A tryptophan one residue from the end of the target sequence lay in an arginine-rich loop, where both chains of the starting antibody Fv met it. The target was a YHS domain-containing protein from Alphaproteobacteria. All structures here were computed, and every verdict on binding was a prediction drawn from the modelled interface, not a measurement.

Target: MLNLALVFAVLSGVAMAGDQYVDREGRPVGGYDVVSYHTEEMPLEGLDSITAEYNGATWYFATEANRDLFVASPDVYAPAYDGHCAYALAHDRKVRTDPLAYQVVDGVLYMNFSANIQRSWEEDIPGYTERSEAHWPDHEPEPAARPSRWF

Starting Fv: VH: QVQLVQSGAEVKKPGASVKVSCKASGYKIEVWAINWMRQAPGQGLEWMGWIDQFADQITYADKFQGRVTFTLDTSISTAYMELSRLRSDDTAVYYCARITLEPGISEYTKDIWGQGTLVTVSS VL: DVVMTQSPLSLPVTLGQPASISCRSSQSLVDSDGITYLHWYLQKPGQSPQLLIYLVSNRASGVPDRFSGSGSGTDFTLKISRVEAEDVGVYYCMQSMEVPFTFGQGTKLEIK

Numbering ran sequentially along each chain, with no antibody scheme. Binder residues are marked heavy or light, and the others belong to the target. Each round made replacements in the parent, the best design up to that point.

Round 1 made heavy E102→L in CDR-H3, where the glutamate had formed a hydrogen bond to target W150. Set against the parent, the variant was predicted to be the inferior binder. The leucine only grazed W150, and R149 lost its contacts with light Y37 and light S96. Light E98 gained a salt bridge to R149 and heavy Y108 reached E142, but these apparently did not repay the losses.

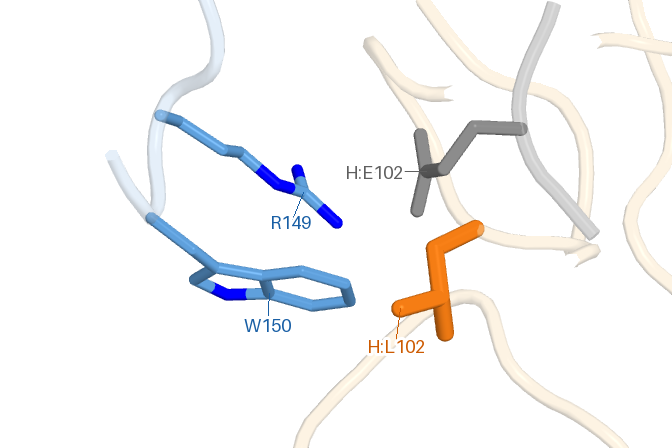
Heavy E102→L beside target R149 and W150, with the old side chain gray, the new one orange and the target's residues blue. Each close-up shows one of several predicted models, with close polar atoms joined by dashes; a bond that most other predictions lack is treated as absent in the text.

Round 2 tried light F101→V in CDR-L3, replacing a ring that had rested against W150. Predicted affinity for the target was lower than the parent's. The pose shifted: the valine and heavy I99 met F151, heavy P103 met P143 and light Y37 met R146, while light M97 lost its backbone hydrogen bond to R149. Valine was probably too short to support W150 as the ring had.

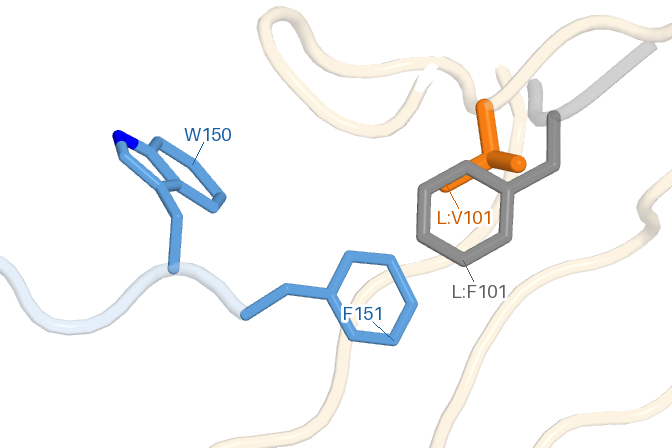
Light F101→V with target W150 and F151.

Round 3 made heavy K28→V in CDR-H1, where the lysine had lain against H91 on a target helix. In terms of modelled binding, the variant was impaired. The valine still touched H91 and nothing else changed, so the contacts did not explain the drop.

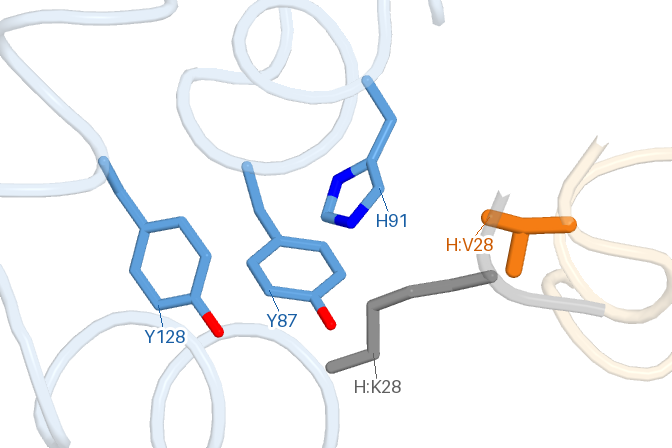
Heavy K28→V with target Y87, H91 and Y128.

Round 4 combined heavy F54→D + light V99→I. The CDR-H2 phenylalanine had nestled among target Y87, A88, V95, F113 and I117, and the CDR-L3 valine had touched W150. The bottom line was far poorer predicted binding. The variant could not be placed reliably on the target. Putting a carboxylate into a hydrophobic pocket was the likelier cause, although neither replacement was tested alone.

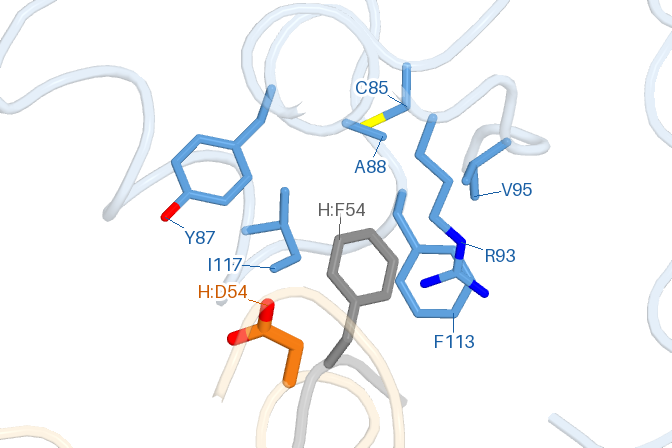
Heavy F54→D, laid onto the parent's pose, among target Y87, A88, V95, F113 and I117.

Round 5 tried heavy F54→M alone, at the same hydrophobic pocket. With this replacement, the complex was expected to weaken. Its pose was also uncertain. Methionine kept the position nonpolar, which suggested that the pocket needed the flat, rigid shape of a ring as well.

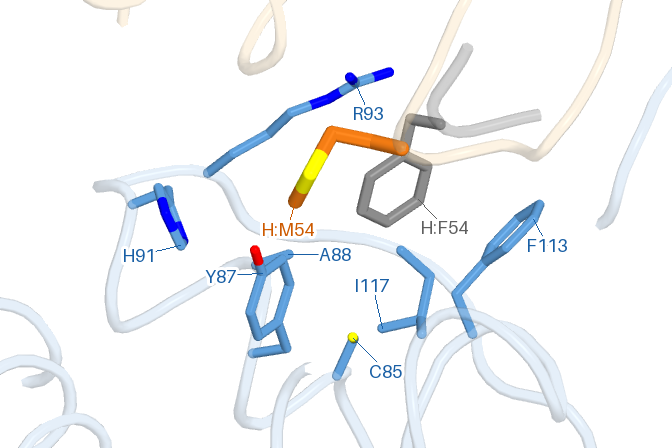
Heavy F54→M among target Y87, A88, F113 and I117.

Round 6 paired heavy W32→R + heavy W50→I. The first tryptophan, in CDR-H1, had leaned on R93, and the second, in CDR-H2, on W150. As for this pair, computed binding suffered badly. No dependable pose emerged. An arginine facing R93 could have been repelled, and isoleucine offered W150 less surface, but the two effects could not be separated.

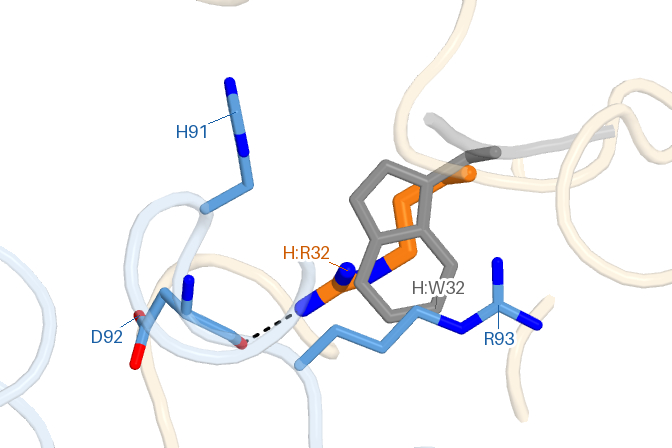
Heavy W32→R with target H91, D92 and R93.

Round 7 made heavy V31→W in CDR-H1. The valine had touched H91 and shared a backbone hydrogen bond with R93. Compared with the parent, the variant showed inferior predicted binding. Its placement was too doubtful for contacts to be read; the rigid indole may have been too bulky to fit beside the helix.

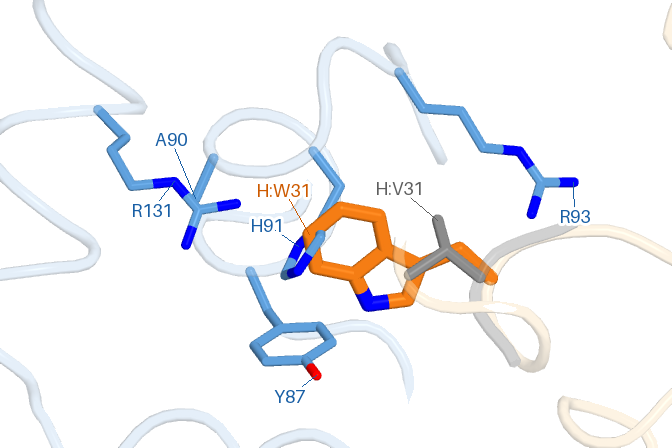
Heavy V31→W, laid onto the parent's pose, near target Y87, A90, H91, R93 and R131.

Round 8 tried heavy W32→E, exchanging the indole that had lain against R93 for an acid. Modelled affinity came out lower than the parent's. There was no trustworthy pose to show a salt bridge. R93 seemed better served by a broad aromatic face, which can form cation–π interactions, than by an opposite charge.

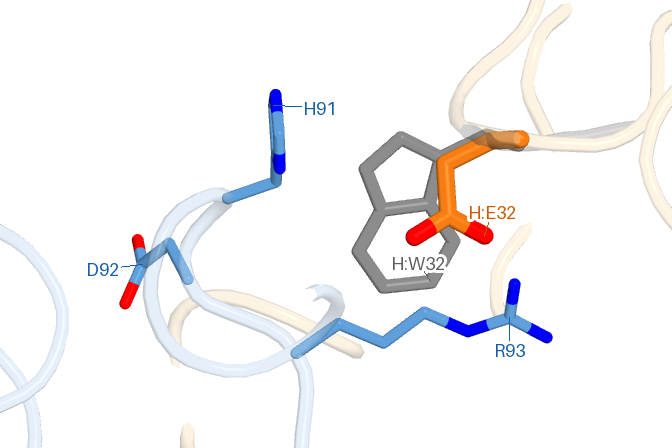
Heavy W32→E, laid onto the parent's pose, with target H91, D92 and R93.

Round 9 made heavy Q57→W in CDR-H2, where the glutamine had only brushed F151. Binding-wise, the variant was predicted to be severely impaired. It found no convincing position on the target. One reading was that the faint original contact had not meant there was room for a large ring.

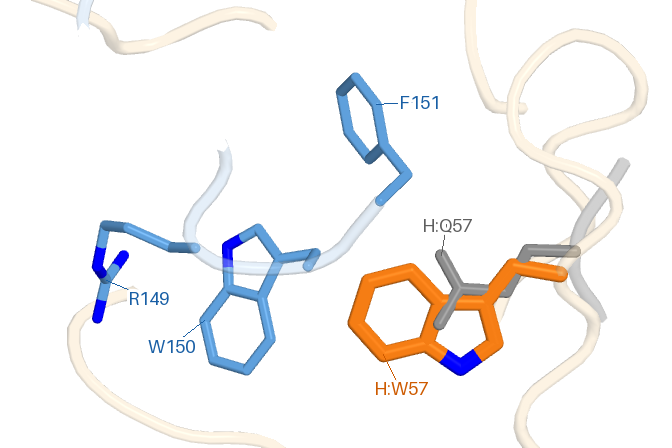
Heavy Q57→W, laid onto the parent's pose, with target R149, W150 and F151.

Round 10 combined heavy Y108→Q + light S96→D. The CDR-H3 tyrosine had rested on D138, and the CDR-L3 serine had made a backbone hydrogen bond to R149. The upshot was essentially unaffected predicted binding, and the parent was kept. The glutamine made no lasting contact, the aspartate retained the backbone bond, and light Y37 gained contact with R146. Either the D138 contact mattered little or the two changes offset each other.

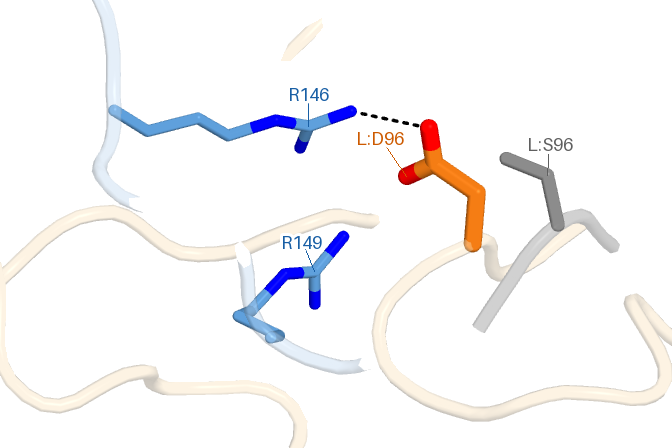
Light S96→D with target R146 and R149.

Round 11 paired light S96→Y + light V99→Y in CDR-L3, where the serine had held its backbone bond to R149 and the valine had touched W150. Owing to these replacements, the modelled complex strengthened, and the variant became the parent. Light Y96 kept the bond to R149, and light Y99 lay against W150. More aromatic surface around that tryptophan plausibly helped, though neither tyrosine could be credited alone.

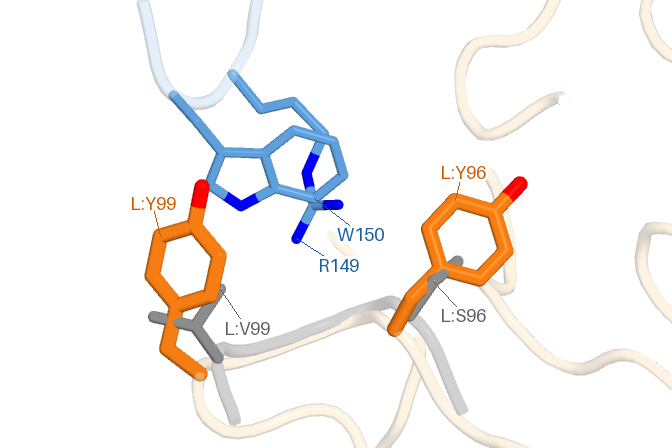
Light S96→Y + light V99→Y, with the old binder laid onto the new pose, beside target R149 and W150.

Round 12 made heavy V31→M, at the valine that had touched H91 and shared a backbone bond with R93. In this case predicted binding improved, and the methionine was carried forward with both tyrosines. It preserved the old contacts and also packed against R93. A slender, flexible side chain could probably follow a surface that valine did not reach and tryptophan did not fit.

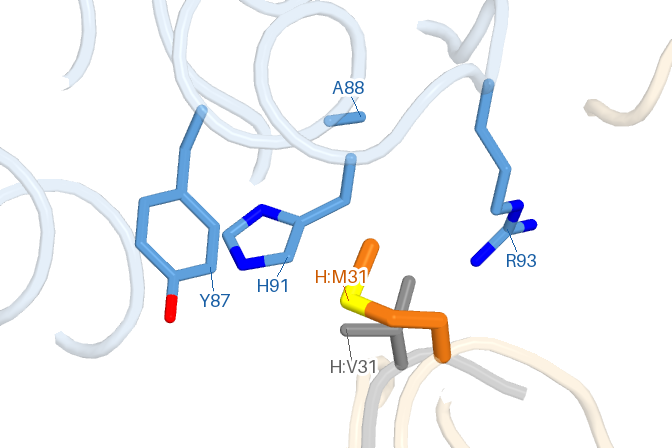
Heavy V31→M with target Y87, A88, H91 and R93.

Round 13 tried light Y37→D in CDR-L1, where the tyrosine had leaned on R149. Set against the parent, the variant had superior computed binding and took its place. The aspartate formed salt bridges with R146 and R149, light D31 gained one with R146, and heavy F54 picked up contact with Y87. Meanwhile heavy K28 left H91, heavy M31 stopped packing against R93, and light M97 lost its backbone bond to R149. Matching the charge of the arginine pair apparently outweighed those losses.

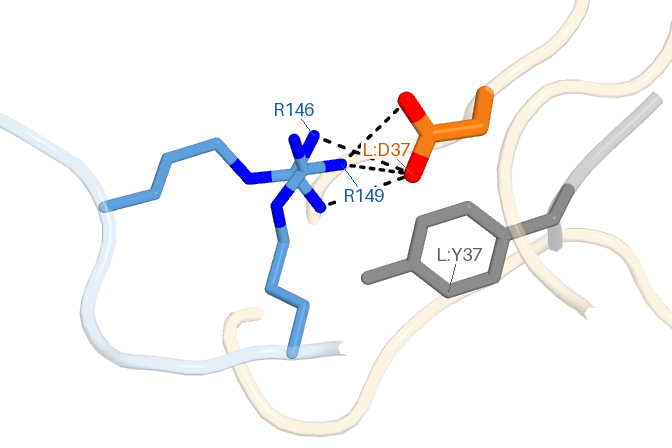
Light Y37→D with target R146 and R149.

Round 14 made light D37→G, at the aspartate that had bridged R146 and R149. Predicted affinity was far lower than the parent's, so the aspartate stayed. Glycine had no stable contact with the target, and heavy F54 lost touch with Y87. The result suggested that the carboxylate itself, more than removal of the tyrosine, had brought the earlier gain, although glycine may also have loosened the loop.

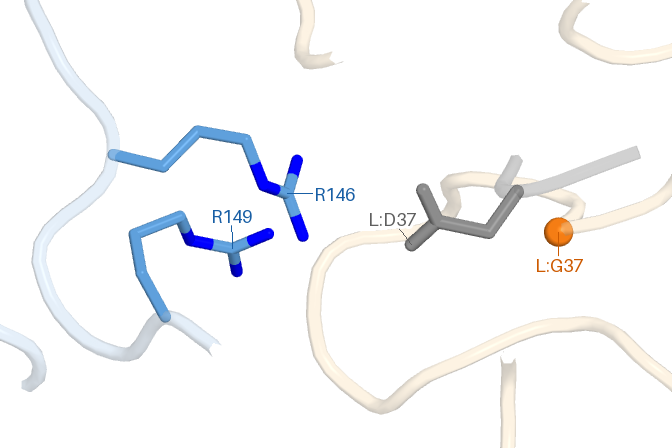
Light D37→G with target R146 and R149.

The best design overall came from round 13 and carried heavy V31→M + light Y37→D + light S96→Y + light V99→Y. It was predicted to bind far better than the starting Fv, and its interface was modelled with confidence.

Final Fv: VH: QVQLVQSGAEVKKPGASVKVSCKASGYKIEMWAINWMRQAPGQGLEWMGWIDQFADQITYADKFQGRVTFTLDTSISTAYMELSRLRSDDTAVYYCARITLEPGISEYTKDIWGQGTLVTVSS VL: DVVMTQSPLSLPVTLGQPASISCRSSQSLVDSDGITDLHWYLQKPGQSPQLLIYLVSNRASGVPDRFSGSGSGTDFTLKISRVEAEDVGVYYCMQYMEYPFTFGQGTKLEIK

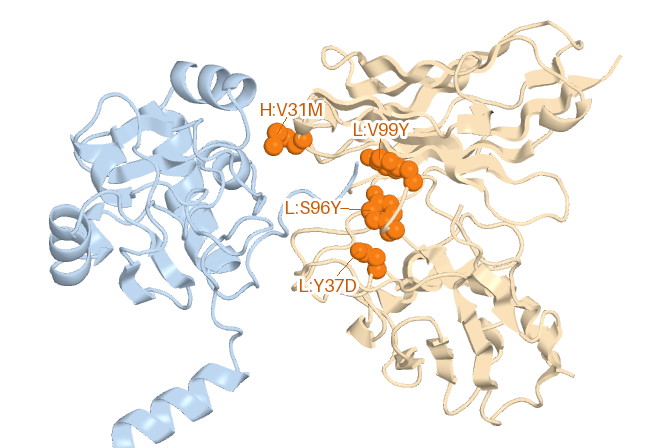
The whole final complex, with the target pale blue, the binder pale orange and the side chains that differ from the start as orange spheres.

Taken together, the predictions favored aromatic side chains around target W150 and acids facing R146 and R149. In the final model, heavy W50 and light Y96, Y99 and F101 surrounded the tryptophan, and light M97 made a backbone hydrogen bond to it. Light D37 bridged both arginines, with light D31 and D33 also paired to R146. Elsewhere, the predictions favored phenylalanine at heavy 54 for the pocket of Y87, A88, V95, F113 and I117, tryptophan at heavy 32 against R93, and a flexible methionine at heavy 31 beside H91.

They argued against trading the rings at heavy 32, heavy 54 or light 101 for charged or aliphatic side chains, against tryptophan at heavy 31 or 57, and against stripping the acid from light 37. Heavy K28 and heavy E102 were also preferred to the nonpolar replacements tried, even though neither held a steady contact in the final model.